Scientist: The target is a DUF304 domain-containing protein from Cytophagales, possibly just one domain of it, and the binder is a 77-residue minibinder.

Target sequence: MPPPEANTLQGSPFLLASWLPGTILLSASTQPIATPLKYDVYRQELRVRRAKGDSVVVPLGQVREFSLLGGSLARRFVCYSSAALPAEGGSCGEVVFDGPHAQLLKFVRKEVKKRAVENGAYVSNNTVNVLEEQTHYYLHWPADGHFTPLKLKRASLEQALAGQPAALAALKARKGGLSSEADLAAALAVIDPVLTTPAK

Starting binder: SIEDLVKKVKEKLDSGKNVEVKFPNHVTKFFADADSDEYDDENGDPYDADEIEVDGLPSADDFIRFIELVIVDKSDN

In silico complex, binder last:
Amino acid sequence: MPPPEANTLQGSPFLLASWLPGTILLSASTQPIATPLKYDVYRQELRVRRAKGDSVVVPLGQVREFSLLGGSLARRFVCYSSAALPAEGGSCGEVVFDGPHAQLLKFVRKEVKKRAVENGAYVSNNTVNVLEEQTHYYLHWPADGHFTPLKLKRASLEQALAGQPAALAALKARKGGLSSEADLAAALAVIDPVLTTPAK
Amino acid sequence: SIEDLVKKVKEKLDSGKNVEVKFPNHVTKFFADADSDEYDDENGDPYDADEIEVDGLPSADDFIRFIELVIVDKSDN
Repeated sequence: MPPPEANTLQGSPFLLASWLPGTILLSASTQPIATPLKYDVYRQELRVRRAKGDSVVVPLGQVREFSLLGGSLARRFVCYSSAALPAEGGSCGEVVFDGPHAQLLKFVRKEVKKRAVENGAYVSNNTVNVLEEQTHYYLHWPADGHFTPLKLKRASLEQALAGQPAALAALKARKGGLSSEADLAAALAVIDPVLTTPAK
Repeated sequence: SIEDLVKKVKEKLDSGKNVEVKFPNHVTKFFADADSDEYDDENGDPYDADEIEVDGLPSADDFIRFIELVIVDKSDN
């Protein structure tokens, strides 16, 4: 196996490998544009494929929101500035659950990591640069626009609901695990009617 | 004008050239082949593109109009 060259980068920068039908709503516009899209989560850019087979790279600062269609399922992404959510540095979050009191947002980014090349039973002296995916979840509270970091586990959701006894009671009445994205979205759908926006 | 800029960009793309439109505060990139596996890091291969420099900062509306006009393409099969 030849050693990787310096600055060789492995992995895809895109959230999804395929161009998907989608819509894009630019920040100062009121009309969405239907067009094939790819989301570059390494550079945090949205690529728009034109029918002639070329493309334009739209910086996320110009995007209010976009959606990607996979069959009948739409995945909606809302874009936030570094000022609005500094931890995510100007990126778009997928709306995994959208309730009147809270939204569950999923942010994906890829970062370069050095990894040792495995060579039999020990780590090789050679390294490669690999794009590795990282996922962060937040509760977003539309009433005042703030974000609460969240992990995919019950304790994290319970901590986010501290000071909301009705919501905690509704959550505790649910049986089963809260360890997946689907679990948290389902739980939020049940408890949203009793949620209030927490004090900052 | 924005229409003239759009025309220049599309002509270059139709000729198979990548394009960078350099505004005073940012660069908008265009790829003549959307399916190219173009991957750029701090030390990756140079992005080879024709450059169009724009001297003035467009209004937000003008920039949105520029992007919308580039994206919209009526005549493809």

What is the site like?

Colleague: It is mostly strands and adjoining loops, mixing hydrophobic side chains with several arginines. The binder's second strand pairs with a target strand, while its helices and a long loop make contacts around it. All structures and changes in binding here are computed predictions, not laboratory measurements. Each mutant is compared with the template, the best design up to that point.

Scientist: What happens with asparagine in place of the binder's Asp33 and arginine in place of Glu38?

Colleague: The mutant ranks far lower. In the template, these loop residues only graze the target, Asp33 at Gly53 and Glu38 at Arg47. The mutant cannot be placed reliably. Making the loop more positive near a target arginine may be unfavorable, but such light contacts don't establish the cause.

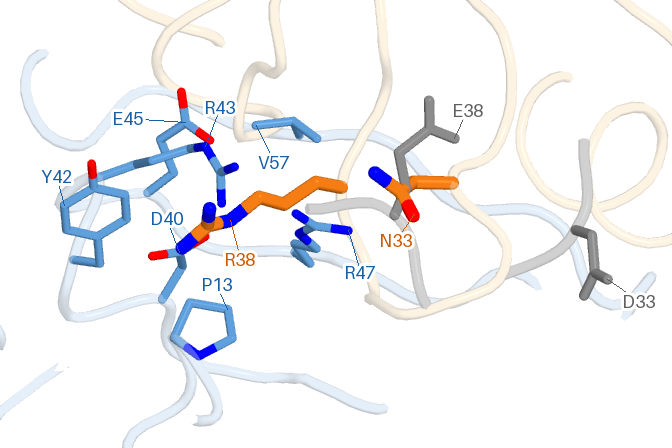
Asparagine in place of Asp33 and arginine in place of Glu38 are overlaid on the template's pose, with old side chains gray, new ones orange, and target residues, including Arg43, Glu45 and Arg47, blue. These views use one predicted model apiece and draw its polar contacts as dashes; the discussion ignores those that don't recur across predictions.

Scientist: And arginine in place of Phe31, with histidine in place of Ala32?

Colleague: The modelled interface deteriorates. Position 31, on the second strand, keeps its backbone hydrogen bond to target Ser55 but stops packing against Val57. Its new positive charge sits near target Arg47, suggesting repulsion. Loop position 32 only brushes the target either way.

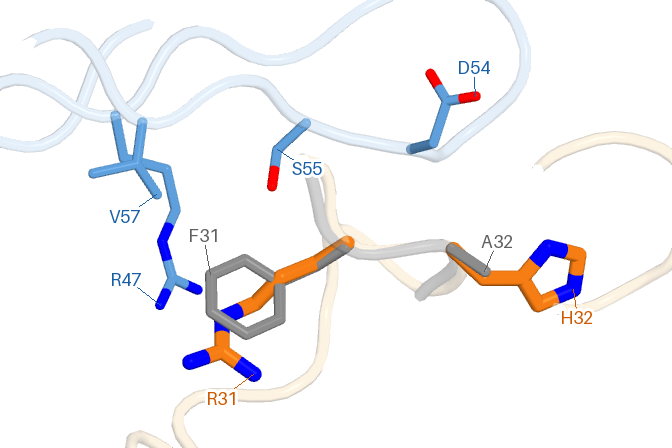
Arginine in place of Phe31 and histidine in place of Ala32 appear with target Arg47, Asp54, Ser55 and Val57.

Scientist: What about tyrosine in place of Ala34?

Colleague: That is strongly disfavored by the calculation. This loop alanine nestles against target Trp19, Arg49 and Asp54, with a backbone hydrogen bond to Gly53. Tyrosine keeps those contacts, but binder Asp35 loses its salt bridge to target Arg49, and binder Tyr39 leaves target Pro13. The bulky ring probably displaces the surrounding loop.

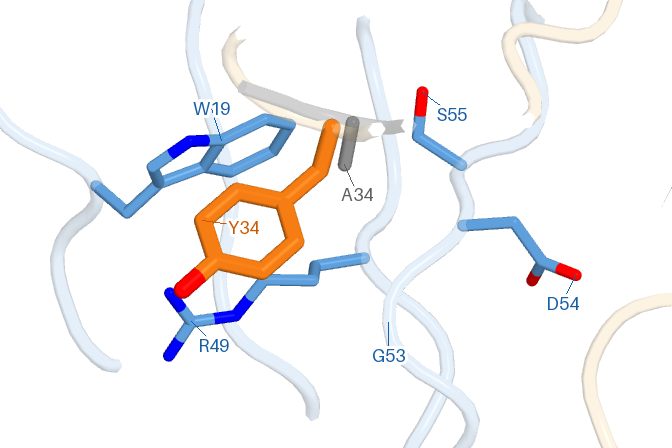
Tyrosine in place of Ala34 is shown among target Trp19, Arg49, Gly53 and Asp54.

Scientist: Glutamine in place of Asp14, together with isoleucine in place of Ala34?

Colleague: This mutant ranks much lower, with no dependable pose. Glutamine removes the charge behind the first helix's salt bridge to target Lys52, and branched isoleucine may crowd the space by target Trp19 and Arg49. Either could be responsible.

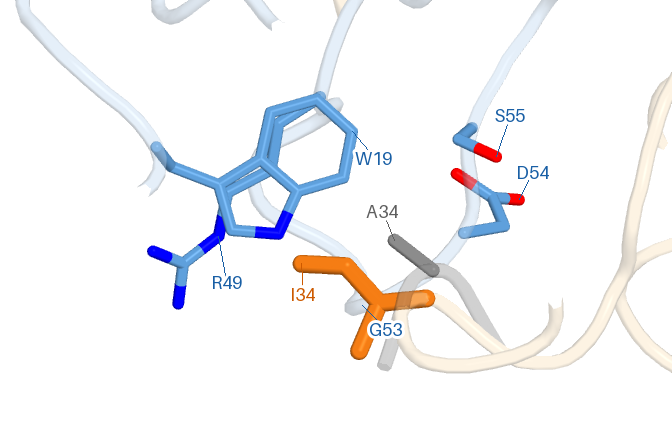
Isoleucine in place of Ala34 is drawn with target Trp19, Arg49 and Asp54.

Scientist: How about valine in place of Lys29 and serine in place of Ala34?

Colleague: The pair is predicted to destabilize the complex greatly. In the template, Lys29 pairs its backbone with target Val57 and rests against it. Serine is small, but its hydroxyl may suit the space beside target Trp19 less well than alanine's methyl. With no trustworthy pose, that remains a guess.

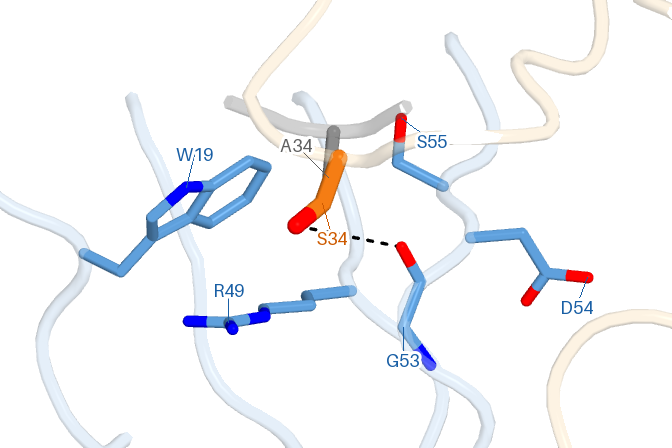
Serine in place of Ala34 appears beside target Trp19, Arg49 and Gly53.

Scientist: What does asparagine do in place of both Asp61 and Asp76?

Colleague: The ranking is essentially unchanged, so the template stays. Position 61, in the second helix, skims target Ala28 before and after, and loop position 76 has no lasting contact. Binder Glu38 gains a salt bridge to target Arg47 without evident benefit. These peripheral charges seem dispensable.

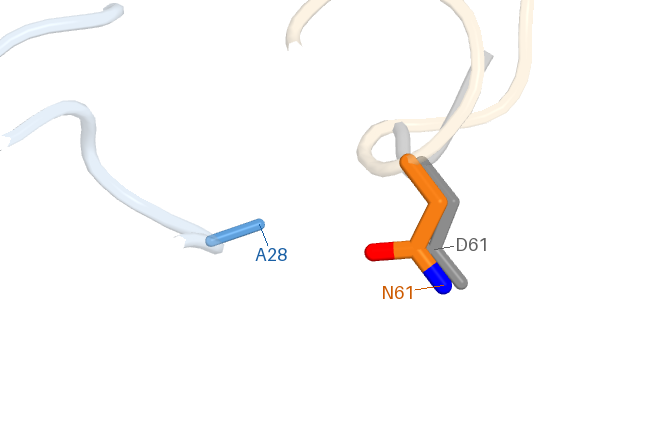
Asparagine in place of Asp61 is shown with target Ala28.

Scientist: And tyrosine in place of Lys10, with glutamate in place of Phe31?

Colleague: The calculation disfavors it. Tyrosine, on the first helix, keeps lysine's packing against target Arg50 without the like charge. Glu31 forms a salt bridge to target Arg47, and binder Lys29 gains one to target Glu45. However, position 31 loses its packing with target Val57, as does binder Leu13 with target Asp54. Added charge pairs evidently don't guarantee a higher rank.

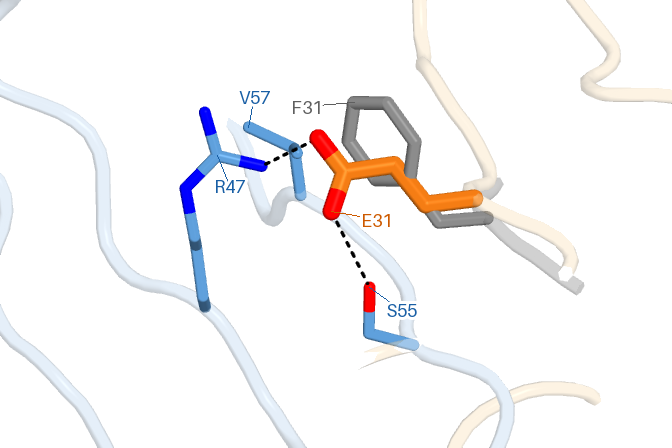
Glutamate in place of Phe31 is drawn with target Arg47, Ser55 and Val57.

Scientist: What about lysine in place of Leu13 and tryptophan in place of Tyr39?

Colleague: The modelled interface deteriorates sharply, leaving the binder's placement uncertain. In the template, helical Leu13 lies against target Asp54, and loop residue Tyr39 against target Leu9 and Pro13. A new charge or a larger ring could upset that packing, but their effects can't be separated.

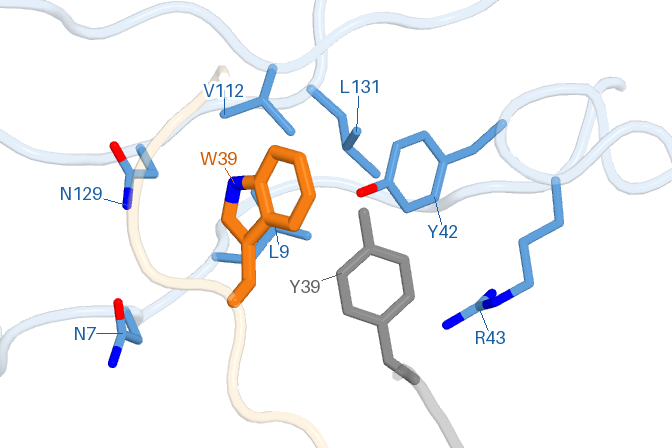
Tryptophan in place of Tyr39 is overlaid on the template's pose near target Asn7, Leu9, Tyr42 and Arg43.

Scientist: Asparagine in place of Lys10?

Colleague: This mutant ranks higher and becomes the template. Lysine holds a positive charge close to target Arg50, whereas neutral asparagine hydrogen-bonds to it, plausibly turning repulsion into attraction. Along the same helix, Asp14 no longer sits near the like-charged target Asp54, although binder Leu13 also loses its packing there.

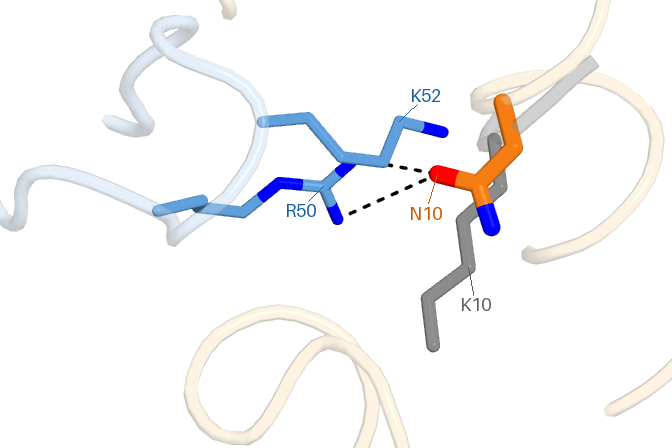
Asparagine in place of Lys10 appears with target Arg50 and Lys52.

Scientist: How does leucine in place of Asp35 fare, with threonine in place of Asp41?

Colleague: It is heavily disfavored, and no reliable pose emerges. Asp35 hydrogen-bonds to target Trp19 and forms a salt bridge with Arg49, and leucine's side chain can do neither. That is a likely cause, though changing Asp41, which touches target Leu9 from the same loop, may contribute.

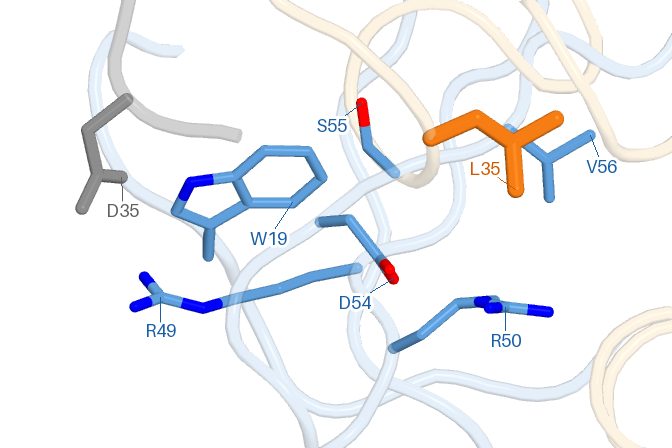
Leucine in place of Asp35 is overlaid on the template's pose beside target Trp19, Arg49 and Arg50.

Scientist: And serine in place of Phe31, with glutamine in place of Asp41?

Colleague: It ranks about level and isn't carried forward. Ser31 keeps the backbone bond to target Ser55 but gives up packing against Arg47 and Val57, and Gln41 leaves target Leu9. Binder Phe63 and Ile64 gain contacts with target Pro59 and Gln62, respectively, perhaps compensating. So the ring at 31 does not appear essential.

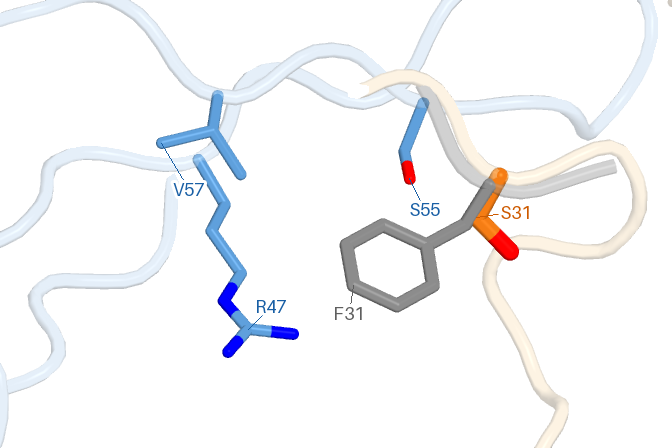
Serine in place of Phe31 is shown with target Arg47, Ser55 and Val57.

Scientist: What about valine in place of Lys29 and methionine in place of Phe31?

Colleague: They are predicted to destabilize the complex. The strand pairing survives, and Val29 still rests against target Val57, but Met31 lacks the ring's packing with target Arg47 and Val57. Serine lacks it too without a drop in rank, so that loss alone is an incomplete explanation.

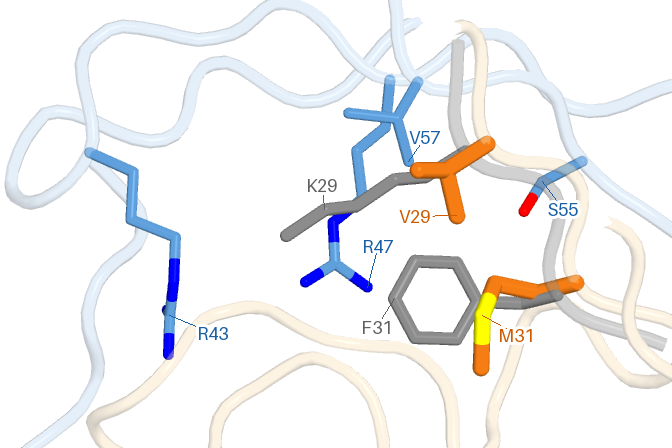
Valine in place of Lys29 and methionine in place of Phe31 appear with target Arg43, Arg47, Ser55 and Val57.

Scientist: Asparagine in place of Ala34, plus glutamate in place of Asp73?

Colleague: That ranks lower. Asn34 touches target Gly53 but loses the backbone bond to it and alanine's other packing, while binder Asp35 loses its salt bridge to target Arg49. This again suggests a tight space at 34. Glu73, in the terminal loop, reaches target Arg50 and Lys52 but also nears the negative Asp54, so it may share the blame.

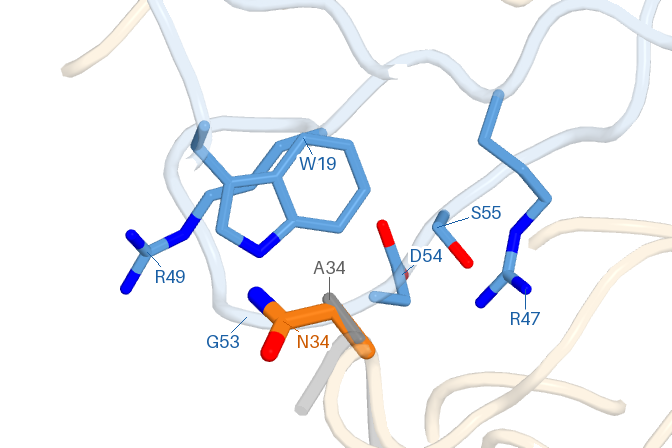
Asparagine in place of Ala34 is drawn among target Trp19, Arg49, Gly53 and Asp54.

Scientist: What happens with glutamine in place of Asn10 and tryptophan in place of Glu42?

Colleague: The ranking falls steeply, with no credible pose to inspect. The longer glutamine might misplace the amide that bonds to target Arg50, or tryptophan might crowd the loop where Glu42 meets target Leu9. The contacts can't settle which.

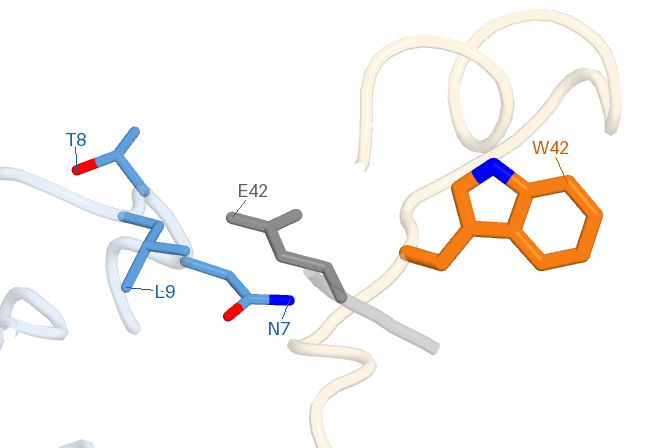
Tryptophan in place of Glu42 is overlaid on the template's pose by target Asn7, Thr8 and Leu9.

Scientist: And arginine in place of Lys29, with lysine in place of Tyr47?

Colleague: The modelled interface improves, and both mutations join the template. Arg29 keeps the same backbone bond and packing with target Val57, while the binder's loop position 47 has no persistent contact either way. Elsewhere, binder Ile71 gains packing with target Ile24 as some other contacts lapse. None of this clearly explains the gain.

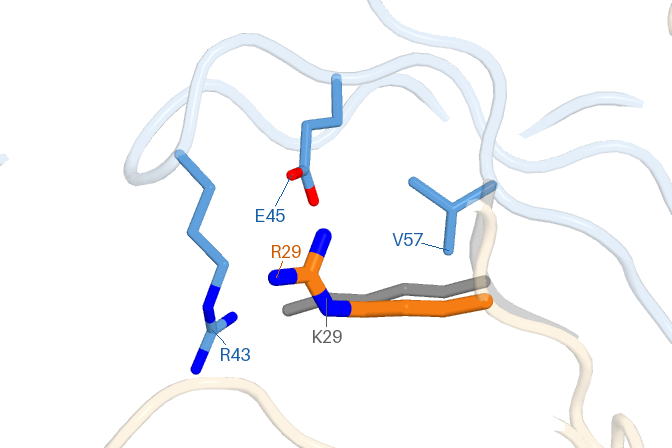
Arginine in place of Lys29 is shown with target Arg43, Glu45 and Val57.

Scientist: How about isoleucine in place of Thr28 and glutamate in place of Asp40?

Colleague: The calculation favors this mutant, making it the new template. On the second strand, Thr28 only grazes target Val56 and Val57, whereas nonpolar isoleucine settles against Pro59. Glu40 preserves the loop's salt bridge to target Arg47. Target Arg43 gains a salt bridge with binder Asp45 and a backbone hydrogen bond with binder Asn43, though it also lies near binder Arg29. Either the packing or the loop's new bonds could explain the result.

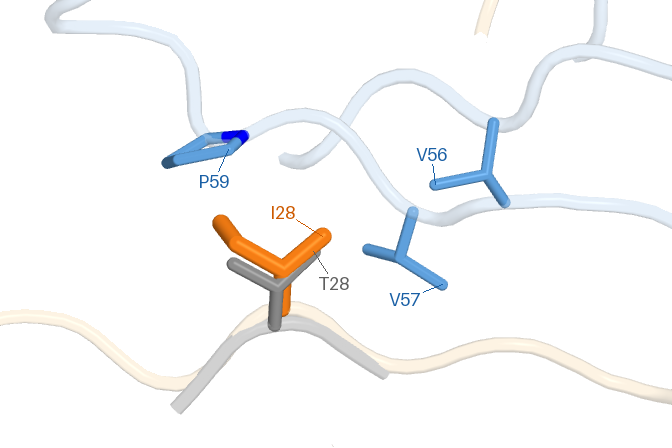
Isoleucine in place of Thr28 appears with target Val56, Val57 and Pro59.

Scientist: What about tryptophan in place of the binder's Asn43?

Colleague: The modelled interface holds steady, and the template keeps asparagine. Both residues make the backbone hydrogen bond to target Arg43, and the large ring adds no contact, so the side chain seems to matter little.

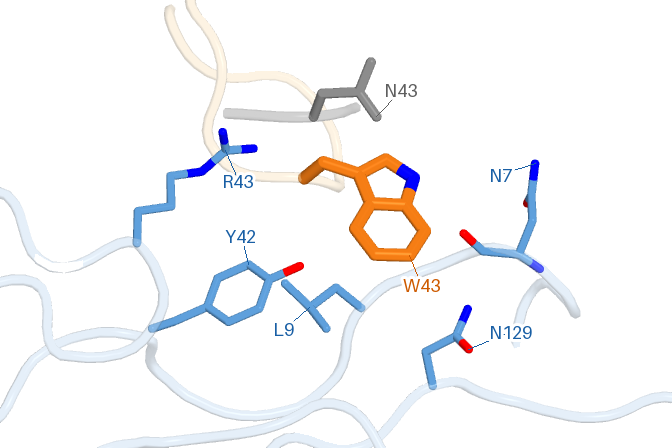
Tryptophan in place of Asn43 is drawn with target Leu9, Tyr42 and Arg43.

Scientist: Which design is best overall?

Colleague: The one with asparagine in place of Lys10, isoleucine in place of Thr28, arginine in place of Lys29, glutamate in place of Asp40 and lysine in place of Tyr47. It ranks far above the start, and its interface is predicted with confidence.

Its sequence: SIEDLVKKVNEKLDSGKNVEVKFPNHVIRFFADADSDEYEDENGDPKDADEIEVDGLPSADDFIRFIELVIVDKSDN

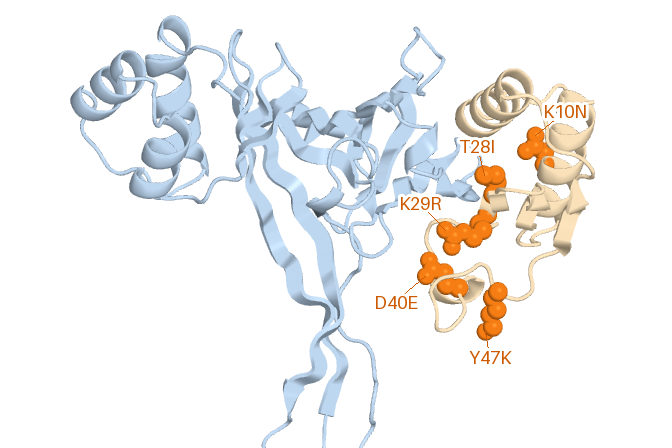
The whole final complex shows the target in pale blue and the binder in pale orange, with side chains that differ from the start as orange spheres.

Scientist: So what does this target want from a binder?

Colleague: The predictions favor a strand whose positions 29 and 31 pair with the backbone of target Val57 and Ser55, with packing from Ile28, Phe30 and Phe31. In the best model, Arg29 also forms a salt bridge to target Glu45. The second helix lays Ile64, Ile67 and Ile71 over the hydrophobic patch around target Leu26, though no mutant tests them.

Around the target's positive residues, the predictions favor acidic or neutral polar partners: binder Asn10 for Arg50, Asp14 for Lys52, Asp35 for Arg49, Glu40 for Arg47 and Asp45 for Arg43. At binder position 34 they favor alanine, since every mutant replacing it ranks lower, although only tyrosine is tested alone. They argue against bulk there and, more tentatively, against a hydrophobic residue at 35 or positive charges facing target Arg47 and Arg50.